# Side-chain choices in a nanobody against a bacterial dehydrogenase

The target is 2-desacetyl-2-hydroxyethyl bacteriochlorophyllide A dehydrogenase from Desulforamulus putei, possibly a single domain of it.

Target sequence: MDVACLVEPLAVCVHAVRKSILKAGDTVAVLGGGPIGLLTAITARYAGASRVFVTEVSESRRDLARSLGFTVIDASQDPEAEILSLTRGNGADVVYEAAGVPATATLATRLVKITGQIVIVGVFKEPAKVDLQAVNFRELSLIGVRVYTPRDYEVAIDMLIKNQEIGRVISHKLPLEQAQEGIELMRGTGHSMKILLQP

Starting nanobody (VHH): QVQLQESGGGLVQAGGSLRLSCVASGRSISDFLSVWFRQAPGKERKFVAAIRGDGTLYAESVKGRFTISRDNAKNTVHLQMNSLKPEDTAVYYCHSYDTDSDELYWGKGTQVTVSS

Modelled complex:
């Protein structure tokens, strides 16, 4: 059973969703269809999001996201216009940035509703530009998340026990090396962030 | 309030077997998520196996060799460890999560040492 390798990456995504303002029935956009992006989308749906959009440039990753039941947006084809059209001009209640690249950092403020939230889940290797005028003028919340708590790890285990078929599909179709590298990078930079798997 | 006590650890030669038990007192843990973790010296505590209801999950490194089970009449969770390897050497911790109270419980651990 290969799904157990997903516990740690899923715990990161559980942490991100639990730190967010997401409420049942909300619309969500996830930027990036890699392992972190898809696990975040699954977690947001589990938490009660009624619509989950996934933006992604890779056709194979878009196909996988679609097979998991998400509405998929080609990030190379004006994703702002498409998401605004699908949301009657309003955007998403919560945007999860899960790619860690400059393009999605720029895009995030264009996809979120006025007074909505952007959650940075992706690991950026370098500082990225964020439109602070949009943050100010649209009264946006922008938060970072890091690794996970023991509670998030427990929730991830329970989710995988209940959803092993989905976990099996993800573990077979997506290489997890980059997600694991991102987790290790987050651990190496924090002095106060400890994994509370210890008593 | 729940207290967890592990037993069944010890020294065993590679290829051998051990059965760990985790006895809970205070309340029934039949509805809890129960998890075994292990911690080798100088390393992080790592997931080994979990059980909730009829569902189980295993770390890849122990799949096919270890079996988690529950005896609800005795309020006990077991870890049957077969085909043990030196890399299985660790302190094994019993862990339970009560979804109703959102409380986490840990045992004090039991040492497993696998000699080559």
């Amino acid at each position: 059973m290969d799904v157990a390798c997903l516990v740690e990456p899923l715990a990161v995504c559980v942490h991100a969703v639990r730190k967010s303002i997401l409420k049942a029935g909300d619309t969500v956009a996830v930027l990036g269809g890699g392992p972190i992006g898809l696990l975040t989308a699954i977690t947001a749906r589990y938490a009660g999001a009624s619509r989950v959009f996934v933006t992604e440039v890779s056709e194979s990753r878009r196909d996988l996201a679609r097979s998991l039941g998400f509405t998929v947006i080609d990030a190379s084809q004006d994703p702002e216009a498409e998401i605004l059209s699908l949301t009657r001009g309003n955007g998403a209640d919560v945007v999860y940035e899960a790619a860690g690249v400059p393009a999605t950092a720029t895009l995030a403020t264009r996809l979120v509703k006025i007074t909505g939230q952007i959650v940075i889940v992706g690991v950026f290797k370098e500082p990225a530009k964020v439109d602070l005028q949009a943050v100010n003028f649209r009264e946006l919340s922008l938060i970072g998340v890091r690794v996970y708590t023991p509670r998030d790890y427990e929730v991830a285990i329970d989710m995988l026990i209940k959803n092993q078929e989905i976990g099996r599909v993800i573990s077979h179709k997506l290489p997890l090396e980059q997600a694991q590298e991102g987790i290790e990078l987050m651990r190496g930079t924090g002095h106060s962030m400890k994994i509370l798997l210890q008593p | 309030q729940v207290q967890l006590q592990e037993s069944g650890g010890g020294l065993v030669q590679a290829g051998g077997s051990l059965r760990l038990s985790c006895v809970a007192s205070g309340r029934s843990i039949s509805d809890f998520l129960s998890v075994w973790f292990r911690q080798a010296p100088g390393k992080e505590r790592k997931f080994v196996a979990a059980i909730r209801g009829d569902g189980t999950l295993y770390a890849e490194s122990v799949k096919g060799r270890f079996t988690i089970s529950r005896d609800n009449a005795k309020n006990t969770v077991h870890l049957q460890m077969n085909s043990l390897k030196p890399e299985d050497t660790a302190v094994y911790y019993c862990h339970s999560y009560d979804t109703d109270s959102d409380e986490l419980y840990w045992g004090k651990g039991t040492q497993v040492t696998v000699s080559s």

Residues are numbered sequentially along each chain, not by an antibody scheme. Nothing here is measured in a laboratory: both the structures and the effects of mutation are computed predictions.

The site centers on a target helix bearing charged R151, E154 and D158 alongside hydrophobic Y153, I157 and I161, with residues near both ends of the chain completing the surface. In the starting model, the nanobody's CDR1 lies against target E154 and I157, CDR2 reaches A4, D158, I161 and Q164, and CDR3 meets R151 and E154. Aromatic residues of the nanobody framework cover target Y153 and L197. Each mutant is compared with the baseline, the best design so far, which at first is this starting nanobody.

Mutant 1. L57T is predicted to bind far more weakly. In the baseline, L57 of CDR2 rests against target A4 and I161, whereas the threonine mutant cannot be placed reliably on the target. Threonine is shorter, branched near the backbone and partly polar, so it probably covers this hydrophobic patch poorly. Leucine stays.

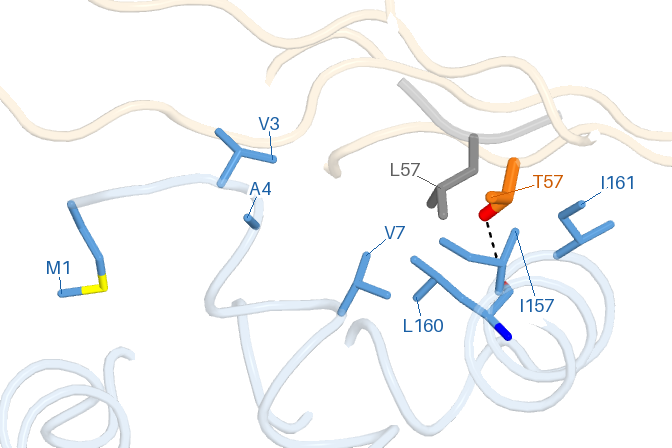
Nanobody mutation L57T, with the old side chain gray, the new one orange, and target residues including V3, A4, I157 and I161 blue. These views use one predicted model apiece and draw its polar contacts as dashes; the text follows the consensus of the predictions, so the two can differ.

Mutant 2. T56S leaves predicted affinity about the same. This CDR2 residue forms a hydrogen bond to target Q164 through its backbone, and serine preserves it. Threonine's extra methyl group appears to contribute little, and the baseline keeps T56.

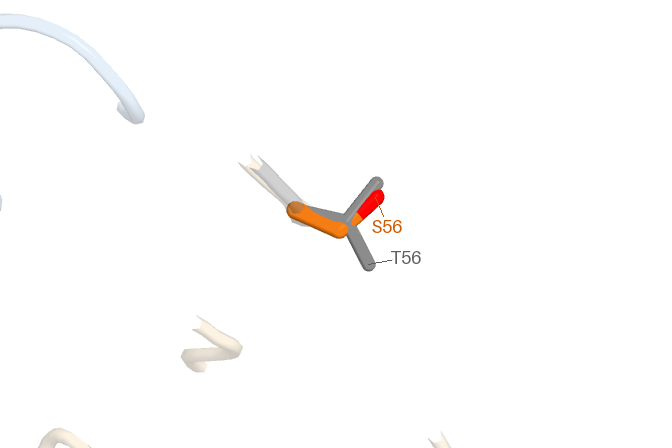
Nanobody mutation T56S, with no target residue near enough to be drawn.

Mutant 3. Y97F ranks about level with the baseline and is not adopted. Removing the hydroxyl from this CDR3 residue costs a hydrogen bond to target R151, but the ring still lies against R151 and E154. Nanobody L104 also loses contact with target E154. The result suggests that the hydroxyl is dispensable.

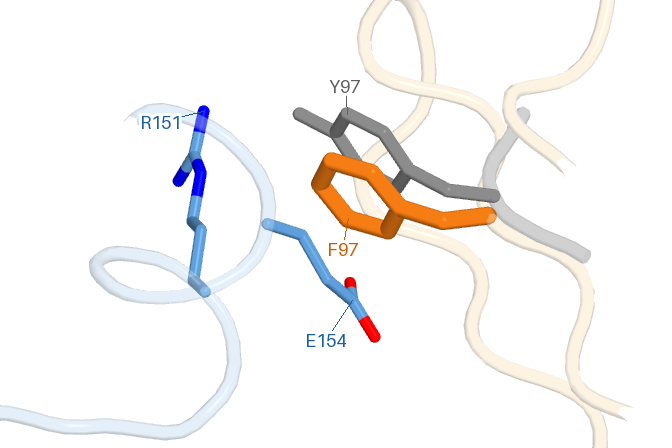
Nanobody mutation Y97F beside target R151 and E154.

Mutant 4. R52H is predicted to boost binding. The CDR2 arginine forms a salt bridge with target D158, but also brings its positive charge close to target K162. Histidine, shorter and mostly neutral, makes a hydrogen bond to D158 instead, plausibly keeping a polar partner while easing the repulsion. Although nanobody L104 loses its contact with target E154, R52H enters the baseline.

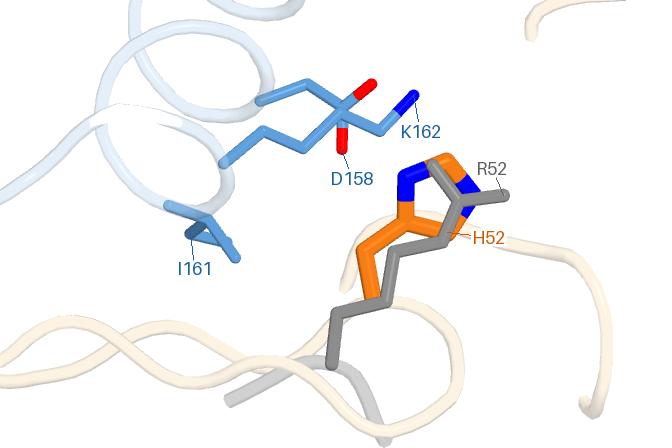
Nanobody mutation R52H with target D158, I161 and K162.

Mutant 5. L57T, now made alongside H52, again ranks far worse. Leucine touches target I161 and Q164 in this baseline, and with threonine the model finds no convincing arrangement of the two proteins. The change at nanobody position 52 evidently does not make up for losing leucine.

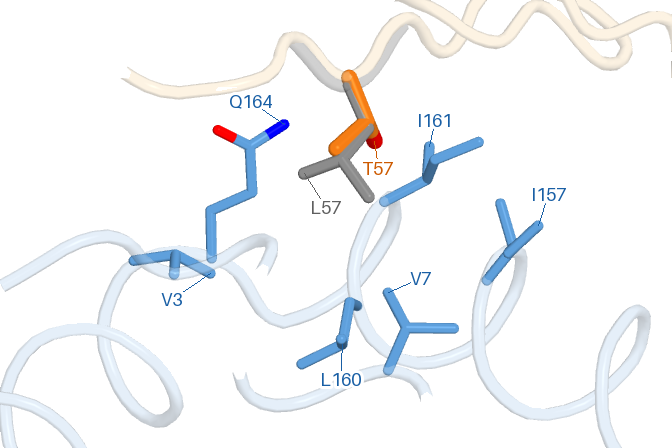
The L57T mutant laid onto the earlier design's pose, near target V3, I157, I161 and Q164.

Mutant 6. With L57R, predicted affinity decreases sharply. Leucine's contacts with target I161 and Q164 give way to an uncertain complex. Arginine has ample length, so reach alone seems insufficient, and its charged tip is probably ill suited to a largely nonpolar patch.

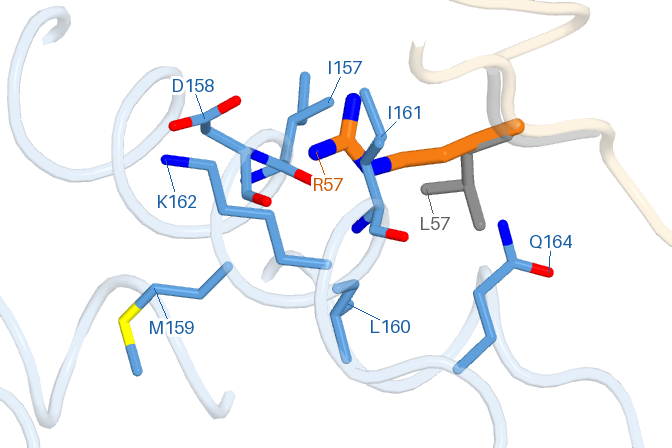
The L57R mutant superimposed on the earlier design's pose, with target residues including D158, I161, K162 and Q164.

Mutant 7. Y97F, repeated on the H52 baseline, is predicted to bind more tightly. Here the tyrosine lies against target R151 and E154 with no hydrogen bond to lose, and phenylalanine retains only the E154 contact. Nanobody L104 shifts from target P150 to E154, while nanobody L57 loses target I161. Shedding an unpaired hydroxyl may help, though the contacts do not establish the cause. A mutation that is neutral in one background can thus be useful in another, and the baseline becomes R52H + Y97F.

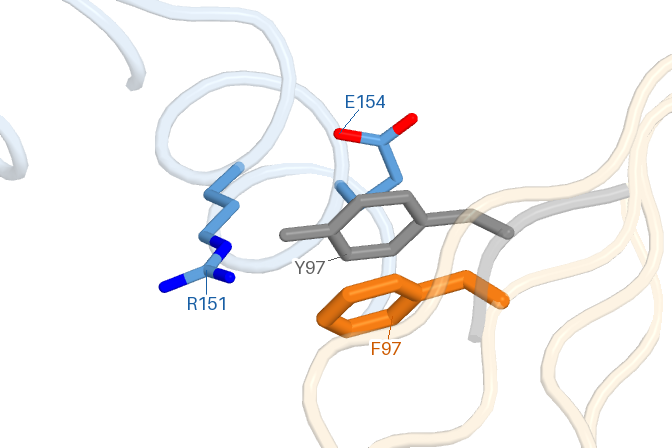
Nanobody mutation Y97F, shown with target R151 and E154.

Mutant 8. T56L is predicted to diminish binding. The backbone hydrogen bond to target Q164 persists and nanobody L57 regains target I161, while framework residue E44 loses contact with target K194. These changes offer no clear explanation. Since serine is tolerated, the position may prefer a small polar side chain to a larger hydrophobic one with nothing to cover.

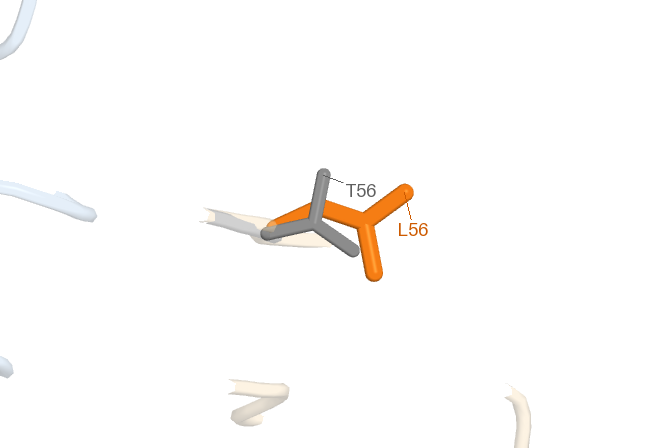
Nanobody mutation T56L, with no target residue within drawing distance.

Mutant 9. L33K is predicted to bind much worse. The CDR1 leucine touches both E154 and I157 of the target, but lysine keeps only E154 and forms no salt bridge with it. Among other shifts, nanobody V35 also loses I157, and nanobody E44 approaches the like-charged target E184. New contacts from nanobody A50 and L57 do not compensate. The likely fault is a charge placed where target I157 needs nonpolar cover.

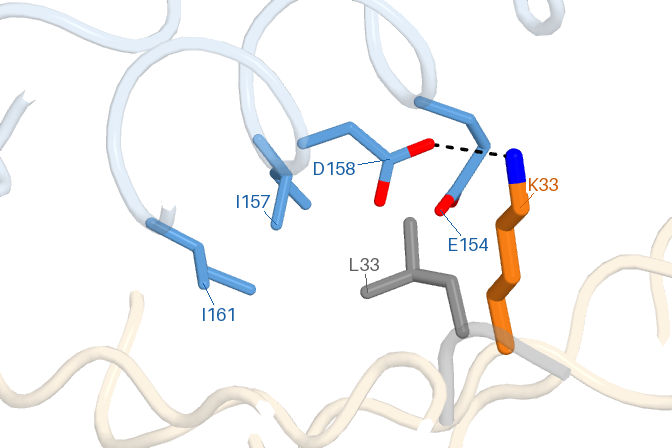
Nanobody mutation L33K among target E154, I157, D158 and I161.

Mutant 10. G55R ranks far worse. The CDR2 glycine only grazes target I161, and the arginine mutant yields no dependable model of the complex. A large side chain could crowd the helix or repel target K162, or the loop may need glycine's backbone freedom. This mutant cannot separate those possibilities.

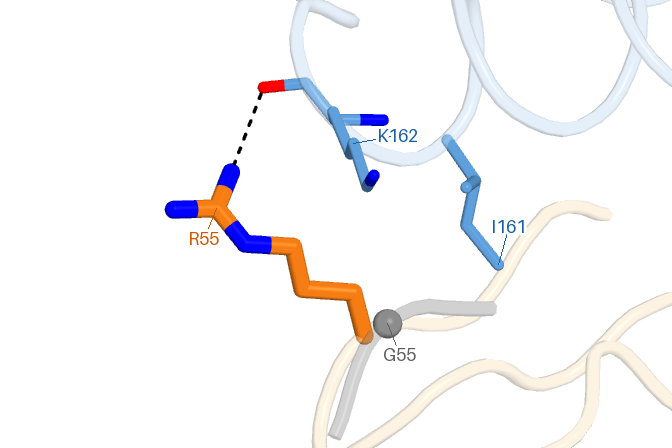
Nanobody mutation G55R near target I161 and K162.

Mutant 11. L104F is predicted to bind more weakly. This CDR3 position exchanges its contact with target E154 for one with P150. Elsewhere, nanobody T99 gains a backbone hydrogen bond to target R151, and nanobody L57 trades target V3 for Q164. The new contacts bring no net benefit, perhaps because E154 is the more useful partner for position 104.

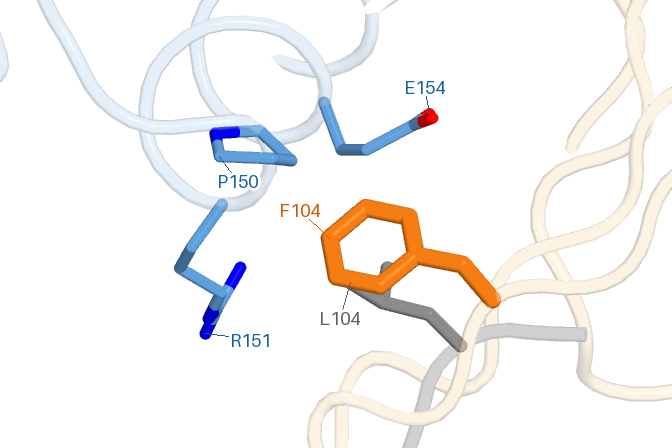
Nanobody mutation L104F with target P150, R151 and E154.

Mutant 12. L33D is predicted to diminish binding greatly. Leucine spans target E154 and I157, whereas aspartate leaves the nanobody without a credible placement. Its carboxylate would sit near both an acid and a hydrophobic side chain. As charges of either sign fare badly, nonpolar packing is probably what this position supplies.

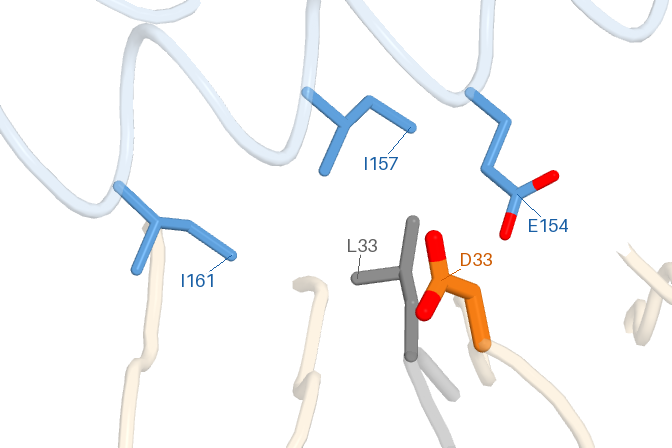
Nanobody mutation L33D beside target E154, I157 and I161.

Mutant 13. With A59E, predicted affinity decreases. The CDR2 alanine lightly brushes target D2 and A4, and glutamate keeps only the faint A4 contact, although nanobody L57 regains target I161. Repulsion is a reasonable inference, because the mutation adds an acid near target D2 and next to the nanobody's own E60.

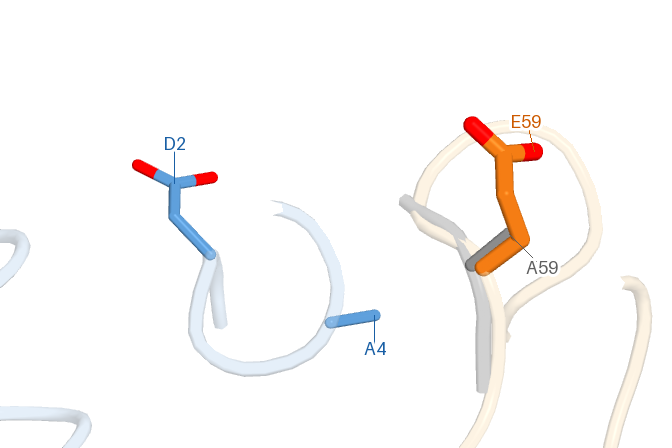
Nanobody mutation A59E next to target D2 and A4.

Mutant 14. H52Y is predicted to bind far worse. Histidine both touches target D158 and hydrogen bonds to it, but tyrosine gives no trustworthy bound structure. Tyrosine can also donate a hydrogen bond, so the difficulty may be shape: its long, rigid ring may not fit where compact histidine or flexible arginine can.

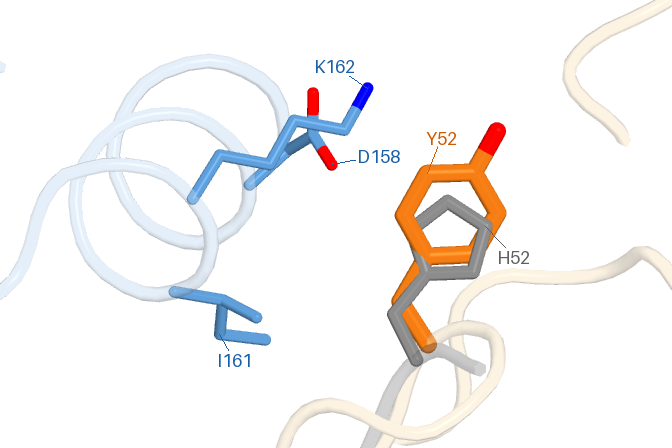
Nanobody mutation H52Y, shown with target D158, I161 and K162.

Mutant 15. L57D ranks far worse. Leucine now rests on target V3, and replacing it with aspartate leaves the binding geometry unresolved. Burying a carboxylate among nonpolar groups is generally costly. Threonine, arginine and aspartate together point to a need for hydrophobic bulk here, even though leucine's exact partners vary between models.

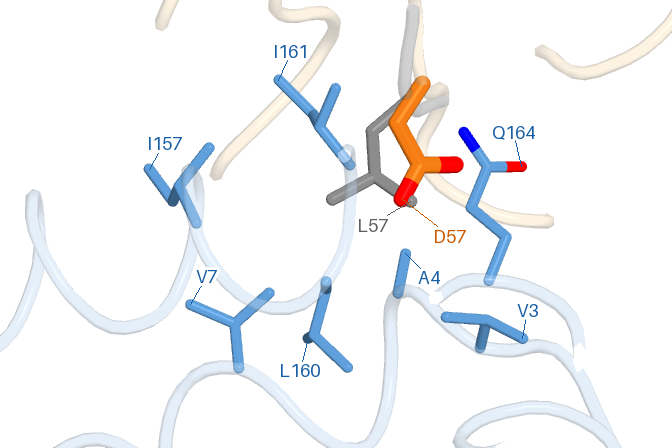
The L57D mutant laid onto the earlier design's pose, among target residues including V3, A4, I157 and I161.

Mutant 16. A50V causes a large decrease in predicted affinity. This CDR2 alanine makes only glancing contact with target I157 and I161, yet with valine the complex cannot be modelled with confidence. The chemistry matches, so the branched side chain is probably too bulky. Light contact need not mean spare room.

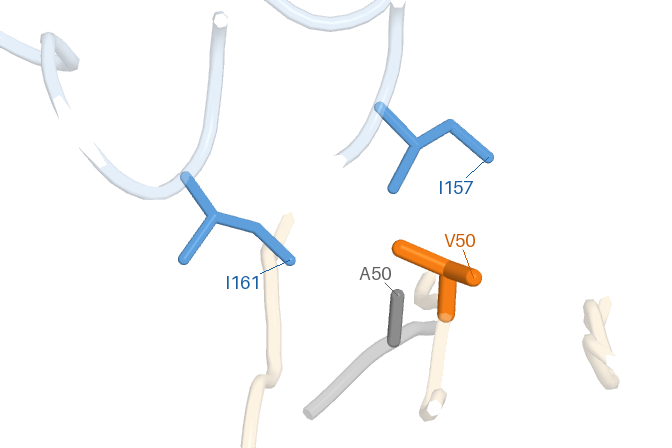
Nanobody mutation A50V beside target I157 and I161.

Mutant 17. With L104R, predicted affinity increases over the baseline, still R52H + Y97F. Leucine merely lies against target E154, whereas arginine forms a salt bridge with it. Nanobody L57 also gains target A4, and nanobody E44 loses target K194. Charge pairing is the likely benefit, consistent with the poorer result when phenylalanine gives up E154. L104R is carried forward.

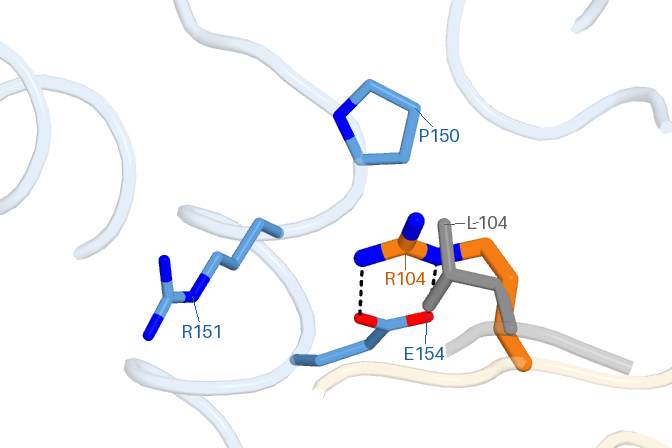
Nanobody mutation L104R near target P150, R151 and E154.

Mutant 18. T99I is predicted to bind about as well as the baseline. The CDR3 threonine has no consistent contact with the target, and isoleucine only just reaches target R151. The side chain seems too peripheral for this exchange to matter, so T99 remains.

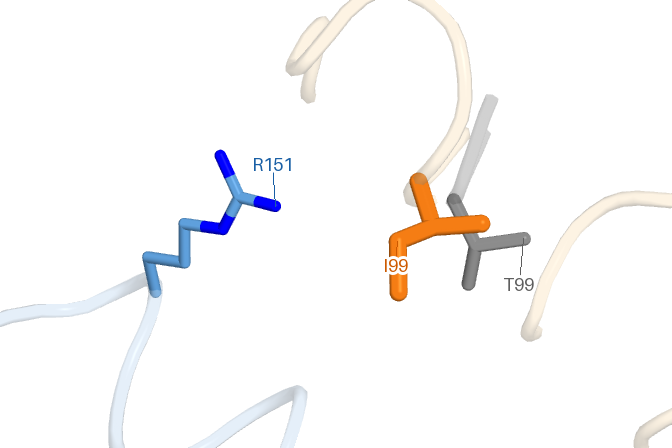
Nanobody mutation T99I with target R151.

The best design overall is R52H + Y97F + L104R. It ranks far better than the starting nanobody, and its interface is predicted with moderate confidence.

Final nanobody: QVQLQESGGGLVQAGGSLRLSCVASGRSISDFLSVWFRQAPGKERKFVAAIHGDGTLYAESVKGRFTISRDNAKNTVHLQMNSLKPEDTAVYYCHSFDTDSDERYWGKGTQVTVSS

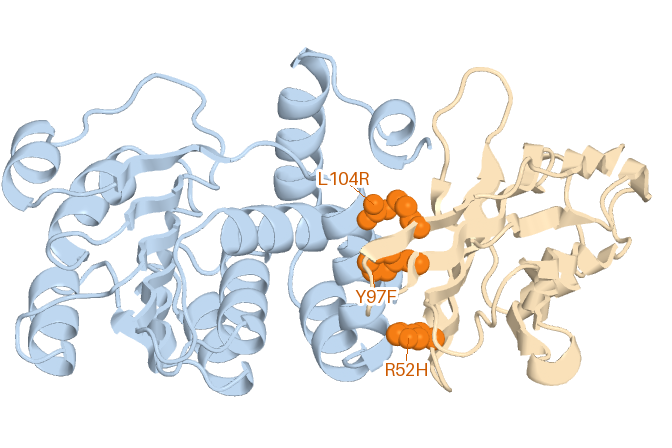
The whole final complex, with the target pale blue, the nanobody pale orange, and the side chains changed by R52H + Y97F + L104R as orange spheres.

Against this target, the predictions favor closely fitted hydrophobic side chains over the patch formed by target V3, A4, I157 and I161. On the nanobody, that means leucine at 33 and 57, with small A50 and G55 nearby. Nanobody V35, F37, F47 and W106 extend the modelled packing across target I157, Y153 and L197, though no mutant tests them.

Along the charged part of the helix, the predictions favor a compact hydrogen-bonding histidine at nanobody position 52 for target D158, and arginine at 104 with phenylalanine at 97 for target E154. The final model also pairs nanobody H95, D102 and E44 with target E154, R151 and R187, respectively, all untested. Position 56 of the nanobody bonds through its backbone and accepts threonine or serine. The nanobody changes predicted to be best avoided are polar or charged replacements for L57, either charge at 33, an acid at 59, added bulk at 50, 55 or 56, tyrosine at 52 and phenylalanine at 104.